Reshaping a minibinder against an NTP transferase domain-containing protein

Target, an NTP transferase domain-containing protein from an Omnitrophica bacterium: MSKIIGAILCGGEGRTAGCHKAGLVQPNGLTIIENIYNAIDTFCQETVLVGHAQDVPDSLGHLKNVPDNYSHCGPMGALEAILNSDLGDLYMIAPCQEYAADPRIYDLLLMHEKEAPLVVRQAGQTFPLLGLFPANLRTLATQHIAYDTLELNSFLQISGAGRLDLPLPATGGEPVPERSRNLNV

Starting binder, 68 residues: SDEEKYEFLLSLKKKIEDGKEEEMREILRSMSKKDLQEIAQVLAEYTKGELGDEAFKILFKAILEAHQ

Computed backbone of the complex, before any changes:
Amino acid sequence: MSKIIGAILCGGEGRTAGCHKAGLVQPNGLTIIENIYNAIDTFCQETVLVGHAQDVPDSLGHLKNVPDNYSHCGPMGALEAILNSDLGDLYMIAPCQEYAADPRIYDLLLMHEKEAPLVVRQAGQTFPLLGLFPANLRTLATQHIAYDTLELNSFLQISGAGRLDLPLPATGGEPVPERSRNLNV
Amino acid sequence: SDEEKYEFLLSLKKKIEDGKEEEMREILRSMSKKDLQEIAQVLAEYTKGELGDEAFKILFKAILEAHQ
């Protein structure tokens, strides 16, 4: 049985752009990061934070934090750090963004665990930091950093990462004016 | 096997060291994406992310280019 670790990426580089959203309170009274934790943790043996964990609410203050091993490497640095953490066999990874707070994402990724590495795709858009990554990619991630090949897409392609299509409608980012009363599945 | 793949990688490394980079690139371009993925993984595992080997750095980047 694979040991699955949840990893919430807390904005390694550019922490102003990444970190400021973690503490934003959503309509349900919880922060973005709390909503992501609640969505992902039930599918994992343990959930940890990766990178510079700023504005983390007290409710999540007990979580382990895995810092980047290499400064200024962007999202490749966070990915390298969690893959080299030696915490588990598979890493269920989520960026600290509103769209990652849907438990159906992680349920679906888990259903397809034997096809890992996987990243999510929705409406033609790939979410390269929302996926399931096996631990055997740790040296490849370190090699990308060591050889200054920091483009996340290059790593995803050479690792053979598949795309797992999510059903609509969650695209994130824009308010939806349409009422949901007729959107039964 | 992984040992056979590593020996293949060493043969490509030697082409780089001998100034035959274009021969190395032609060989990589003939390979399937799956084979390129496999040798990239083997290269990373056998070098353990070490810095300082310029020929392996050239080879790794050429593998990524050929896979694109």
């Amino acid at each position: 049985m694979s040991k699955i670790i949840g990893a919430i990426l807390c904005g390694g580089e550019g922490r102003t752009a990444g970190c400021h959203k973690a503490g934003l309170v959503q309509p349900n009274g919880l922060t973005i990061i709390e909503n992501i934790y609640n969505a992902i943790d039930t599918f994992c043996q343990e959930t940890v934070l990766v990178g510079h964990a700023q504005d983390v609410p007290d409710s999540l203050g007990h979580l382990k934090n895995v810092p980047d091993n290499y400064s200024h490497c962007g999202p490749m640095g966070a990915l390298e750090a969690i893959l080299n953490s030696d915490l588990g066999d598979l890493y269920m990874i989520a960026p600290c963004q509103e769209y990652a707070a849907d438990p159906r994402i992680y349920d679906l990724l888990l259903m397809h665990e034997k096809e890992a590495p996987l990243v999510v795709r929705q409406a033609g858009q790939t979410f390269p930091l929302l996926g399931l990554f096996p631990a055997n990619l740790r040296t490849l991630a370190t090699q990308h950093i060591a050889y200054d090949t920091l483009e996340l897409n290059s790593f995803l392609q050479i690792s053979g990462a598949g795309r797992l299509d999510l059903p609509l409608p969650a695209t994130g980012g824009e308010p939806v004016p349409e009422r949901s009363r007729n959107l039964n599945v | 096997s992984d040992e056979e793949k590593y020996e293949f990688l060493l043969s490509l490394k030697k082409k780089i060291e001998d100034g035959k980079e274009e021969e190395m690139r032609e060989i990589l371009r003939s390979m399937s994406k799956k084979d390129l993925q496999e040798i990239a993984q083997v290269l990373a595992e056998y070098t353990k992310g070490e810095l300082g080997d310029e020929a392996f750095k050239i080879l790794f980047k050429a593998i990524l280019e050929a896979h694109q």

The site is a mostly helical stretch of the target from Asn136 to Gly160. It offers hydrophobic Leu140 and Ile158, aromatic Tyr147, and polar Gln143, His144 and Thr149. The binder meets it with helices 3 and 4 and the loop between them. All structures and outcomes here are computer predictions, not measurements. Each step makes substitutions in the binder and is compared with the current lead, initially the starting design.

Problem: What does L64M, in helix 4, do?

Solution: Predicted binding is weaker, and the substitution is dropped. Leu64 rests against the target's His144, Thr149 and Ile158; methionine trades Thr149 for Ser154. Branched leucine may fill this spot better than a flexible chain.

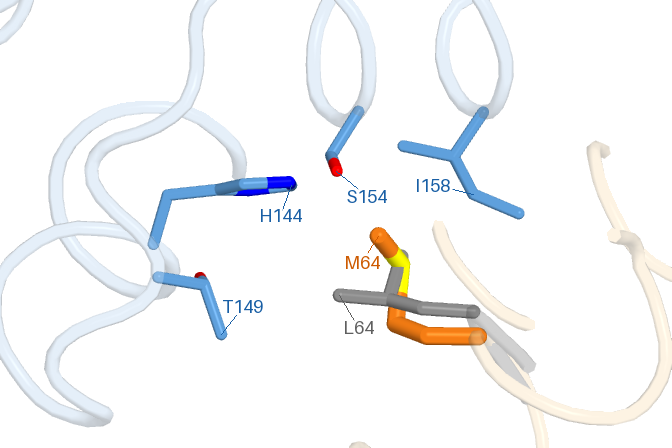
L64M beside His144, Thr149, Ser154 and Ile158, with the old side chain gray, the new one orange and target residues blue. The close-ups each come from a single predicted structure, whose polar contacts are dashed; some don't hold up in repeat predictions, and the text doesn't count them.

Problem: How does A44I+F60I, spanning both helices, fare?

Solution: It ranks far lower, with no reliable placement on the target. Ala44 lies against the target's Thr139, Leu140 and Gln143, and Phe60 against Leu140, Gln143, His144 and Tyr147. Crowding at 44 or losing the ring at 60 could be responsible.

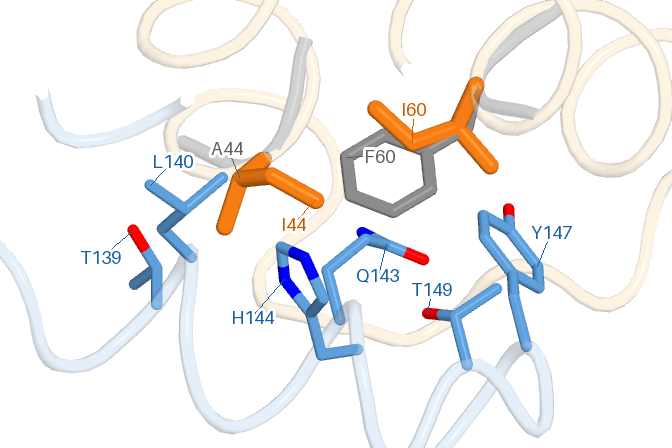
A44I+F60I laid onto the earlier pose, near target Thr139, Leu140, Gln143, His144 and Tyr147.

Problem: What follows from K57T+F60L, both in helix 4?

Solution: The predicted effect is strongly negative, and the pose becomes uncertain. The binder gives up both Lys57's long chain and Phe60's ring, each of which lies against the target's Tyr147. Their separate costs are unknown.

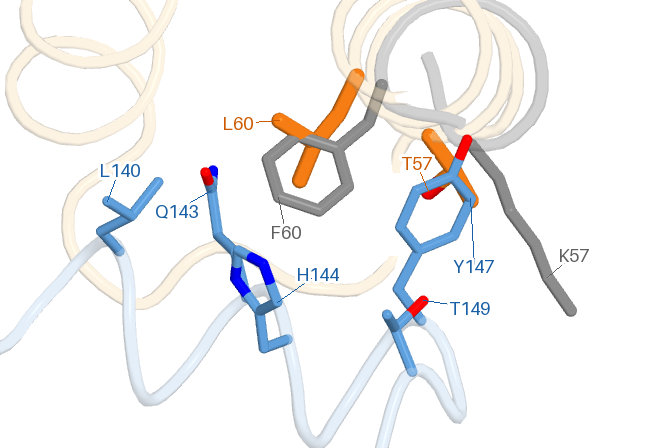
K57T+F60L with target Leu140, Gln143, His144, Tyr147 and Thr149.

Problem: How does A44R, in helix 3, compare?

Solution: Predicted binding is much weaker, with no dependable pose. Alanine's methyl group sits close to the target's Thr139 and Leu140, apparently leaving too little room for a long, charged arginine.

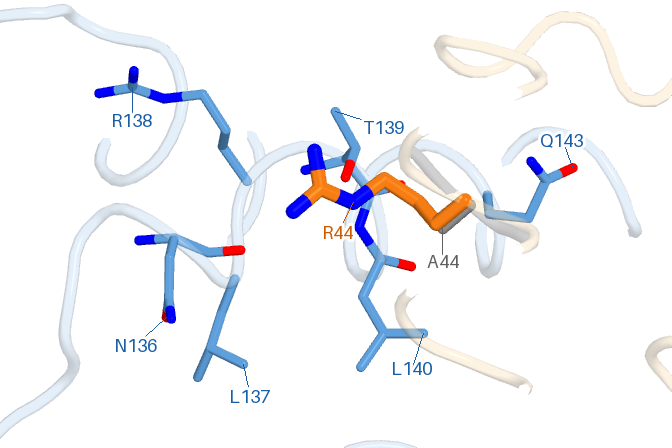
A44R laid onto the earlier pose, near target Asn136, Thr139, Leu140 and Gln143.

Problem: What about two tyrosines in helix 3, Q41Y+T47Y?

Solution: The pair ranks far lower. Gln41's hydrogen bond to the target's Asn136 backbone gives way to tyrosine contacts with Leu137, Leu140 and Ser159, including a bond to the Ser159 backbone. Tyr47 only grazes the target's Gln143, to which Thr47 hydrogen-bonds. The new contacts seem not to repay the losses.

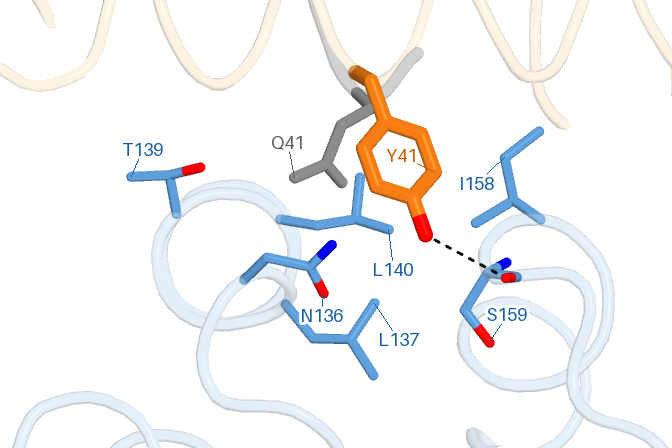
Q41Y with target Asn136, Leu137, Leu140 and Ser159.

Problem: What comes of D53Y+H67N, in the loop and helix 4?

Solution: Predicted binding is essentially unchanged, so the current lead stays. Residue 53 skims the target's Tyr147 either way. Asn67 keeps His67's contact with the target's Ile158 and hydrogen-bonds to the Gln157 backbone, while the binder's Gly49 backbone bonds to Gln143. Extra hydrogen bonds need not bring a net gain.

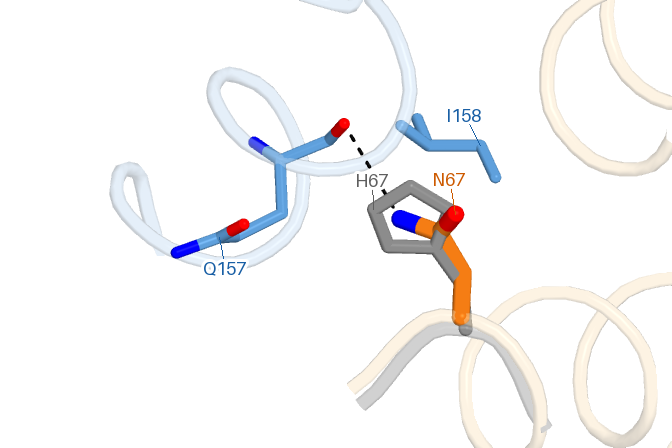
H67N with target Gln157 and Ile158.

Problem: What does K57W do in helix 4?

Solution: It is predicted to weaken binding greatly. Tryptophan still meets the target's Tyr147, but the binder's Leu64 leaves His144, and Lys61 exchanges packing against Thr149 for a hydrogen bond. The bulky ring may shift the helix.

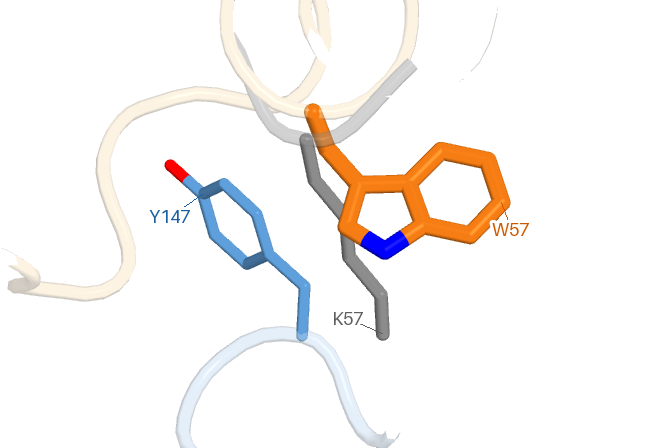
K57W with target Tyr147.

Problem: How does T47I, in helix 3, fare?

Solution: Predicted binding is stronger, and this becomes the current lead. Threonine's hydrogen bond to the target's Gln143 is replaced by packing against Gln143 and Tyr147. The binder's loop also gains backbone hydrogen bonds, from Gly49 and Glu50 to Gln143 and from Leu51 to Tyr147. Isoleucine keeps threonine's branched shape but is nonpolar, which plausibly suits the tyrosine ring and lets the loop settle.

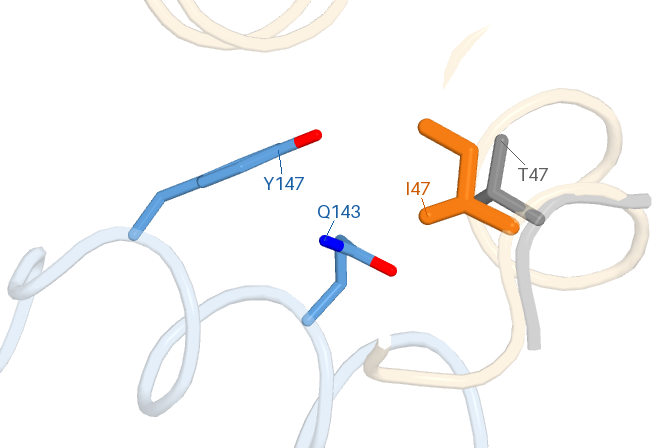
T47I with target Gln143 and Tyr147.

Problem: What is the effect of L36F, in helix 3?

Solution: It ranks far lower, and the binder has no trustworthy position. Leu36 only brushes the target's Ile158, so interface contacts do not explain this; the ring might disturb the binder's own packing.

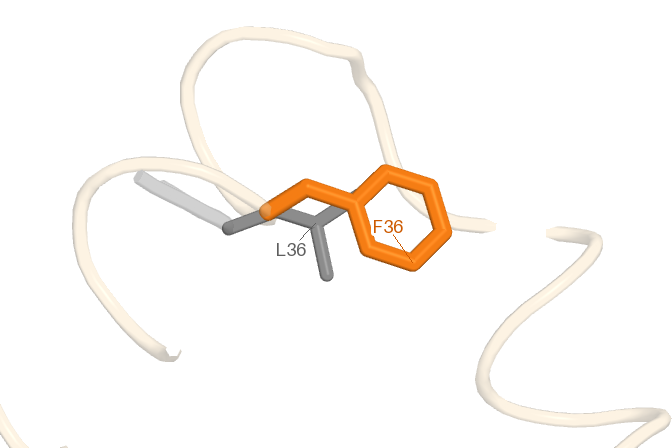
L36F, with no target residue close enough to draw.

Problem: How does the loop pair E50L+D53P compare?

Solution: The predicted effect is sharply negative, leaving the pose unresolved. Glu50's backbone bonds to the target's Gln143, while Asp53 hardly reaches Tyr147. Proline restricts backbone shape and could distort the loop, though leucine may contribute too.

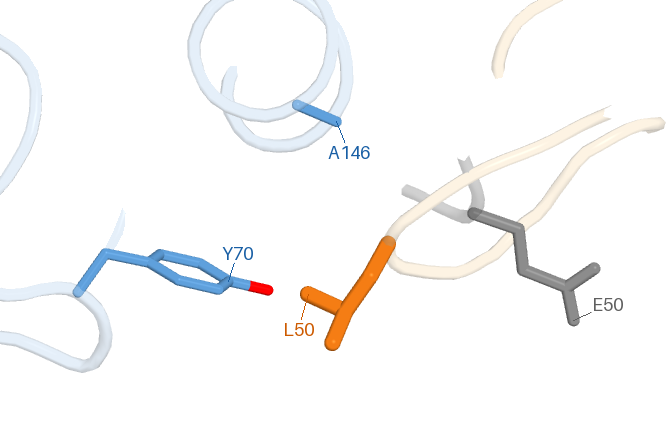
E50L with target Tyr70 and Ala146.

Problem: What happens with L51M+L64Q, in the loop and helix 4?

Solution: Predicted binding is far weaker, and no convincing complex emerges. Leu51 touches the target's Ala146 and bonds through its backbone to Tyr147; Leu64 covers His144, Thr149 and Ile158. Polar glutamine probably suits that patch poorly, but its effect cannot be separated from methionine's.

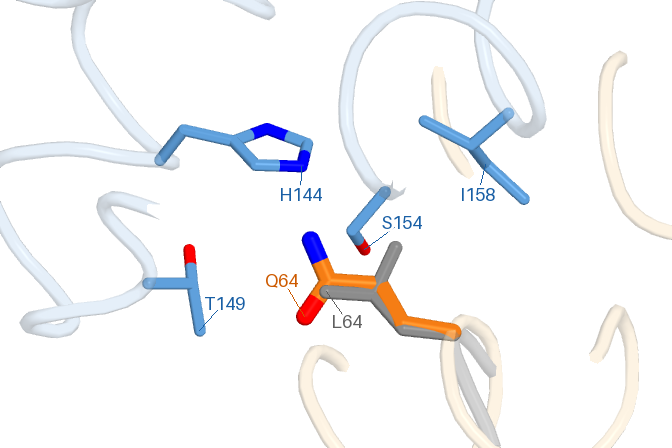
L64Q with target His144, Thr149, Ser154 and Ile158.

Problem: What does L43M+F60H, across both helices, do?

Solution: The pair ranks higher and joins T47I in the current lead. His60 keeps phenylalanine's contacts with the target's His144 and Tyr147, loses Leu140, and adds hydrogen bonds to Gln143 and Thr149. Met43 lightly touches Gln143, whereas Leu43 has no lasting target contact. Gln143 loses its contact with the binder's Ile47 and its bonds to Gly49 and Glu50. A polar ring seems well matched to these surroundings, although neither substitution is tested alone.

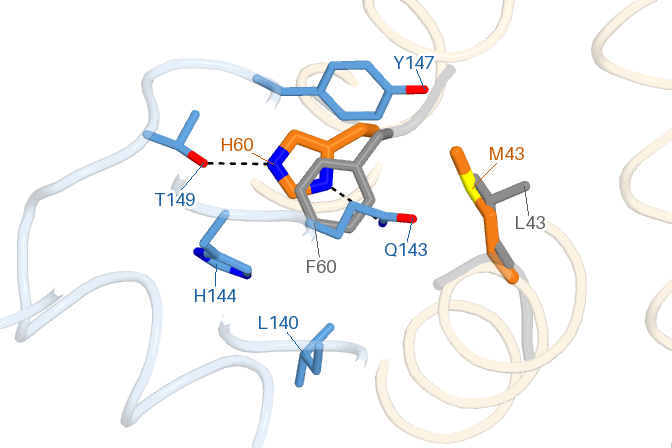
L43M+F60H with target Leu140, Gln143, His144, Tyr147 and Thr149.

Problem: How does A40M+D53N, in helix 3 and the loop, fare?

Solution: It is predicted to weaken binding and is set aside. Met40 adds the target's Leu140 to alanine's Ile158 contact, and residue 53 stays marginal. The binder's Glu45 bonds to Thr139 and His60 presses against Gln143, but Lys61 loses its packing with Thr149 and Leu64 with His144. Those helix 4 losses may outweigh the gains.

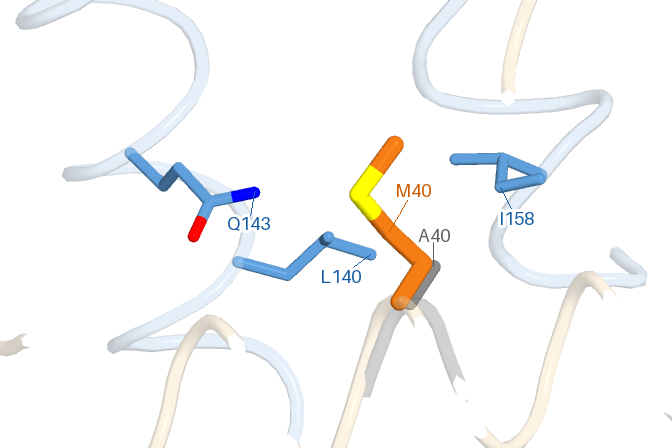
A40M with target Leu140, Gln143 and Ile158.

Problem: And A40M+G52D, with a different loop substitution?

Solution: The predicted effect is positive, and both enter the current lead. Met40 again spans the target's hydrophobic Leu140 and Ile158, and His60 again presses against Gln143, now without the helix 4 losses. Residue 52 makes no lasting target contact as glycine or aspartate. The contrast with the previous step suggests that the loop matters, but does not establish what Met40 contributes.

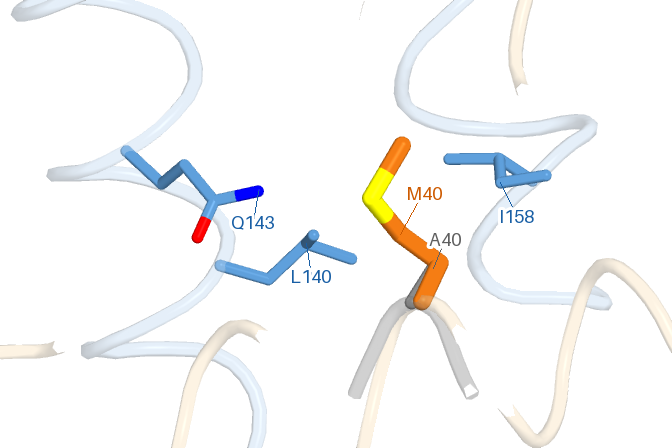
A40M with target Leu140, Gln143 and Ile158.

Problem: What does D53I do in the loop?

Solution: It ranks far lower. Residue 53 still only skims the target's Tyr147. The binder's Ala44 gains contact with Gln143, but Leu51 loses its packing against Gln143 and Tyr147 and its backbone bond to Tyr147. The effect looks indirect: isoleucine, branched next to the backbone, may reshape a loop that tolerates tyrosine in D53Y+H67N.

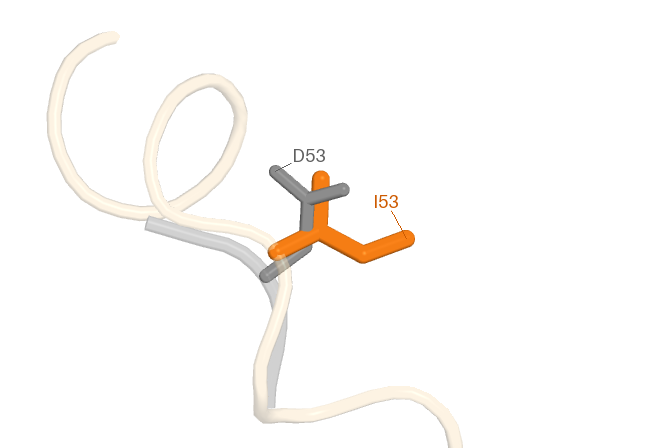
D53I, with no target residue near enough to show.

Problem: How does A44Q+I63F, spanning both helices, compare?

Solution: Predicted binding is much weaker, with the placement in doubt. Ala44 fits against the target's Thr139 and Leu140, while Ile63 scarcely reaches Ile158. Crowding at 44 would agree with the isoleucine and arginine variants, though Phe63 may also cost something.

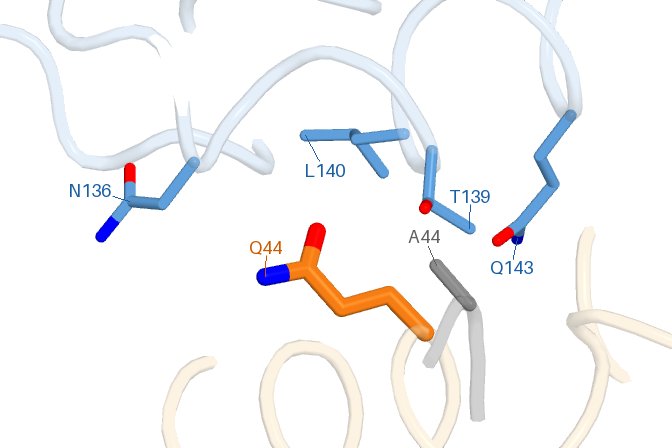
A44Q with target Asn136, Thr139, Leu140 and Gln143.

Problem: What is the effect of H60I, in helix 4?

Solution: It is predicted to weaken binding severely, and no reliable pose remains. Isoleucine can neither make histidine's hydrogen bonds to the target's Gln143 and Thr149 nor lay a ring against His144 and Tyr147. Since phenylalanine also supports a pose, the ring is probably the main loss.

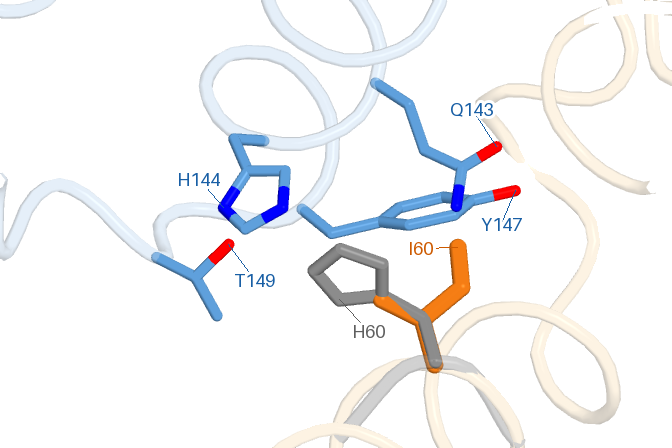
H60I laid onto the earlier pose, near target Gln143, His144, Tyr147 and Thr149.

The best design overall carries A40M+L43M+T47I+G52D+F60H. It ranks far higher than the start, and its interface is predicted with confidence.

Final binder: SDEEKYEFLLSLKKKIEDGKEEEMREILRSMSKKDLQEIMQVMAEYIKGELDDEAFKILHKAILEAHQ

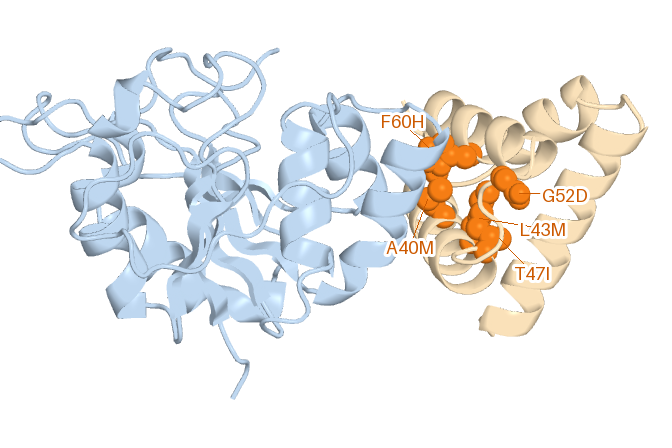
The final complex, with the target pale blue, the binder pale orange and changed side chains as orange spheres.

For this target, the predictions favor a flat ring at binder position 60, with histidine able to bond to the target's Gln143 and Thr149. They favor small alanine at 44 against Thr139 and Leu140, nonpolar isoleucine at 47 against Tyr147, and leucine at 64 against His144, Thr149 and Ile158. Methionine at 40 covers Leu140 and Ile158, though its benefit, like those of binder Met43 and Asp52, is not isolated.

Around these, the favored design keeps Leu51 and Lys57 against the target's Tyr147, Lys61 against Thr149, and Gln37 and Gln41 bonded to the backbones of Gln157 and Asn136. The predictions argue against larger side chains at 44, aliphatic ones at 60, bulky rings at 36 or 57, and loop substitutions such as D53I that dislodge Leu51.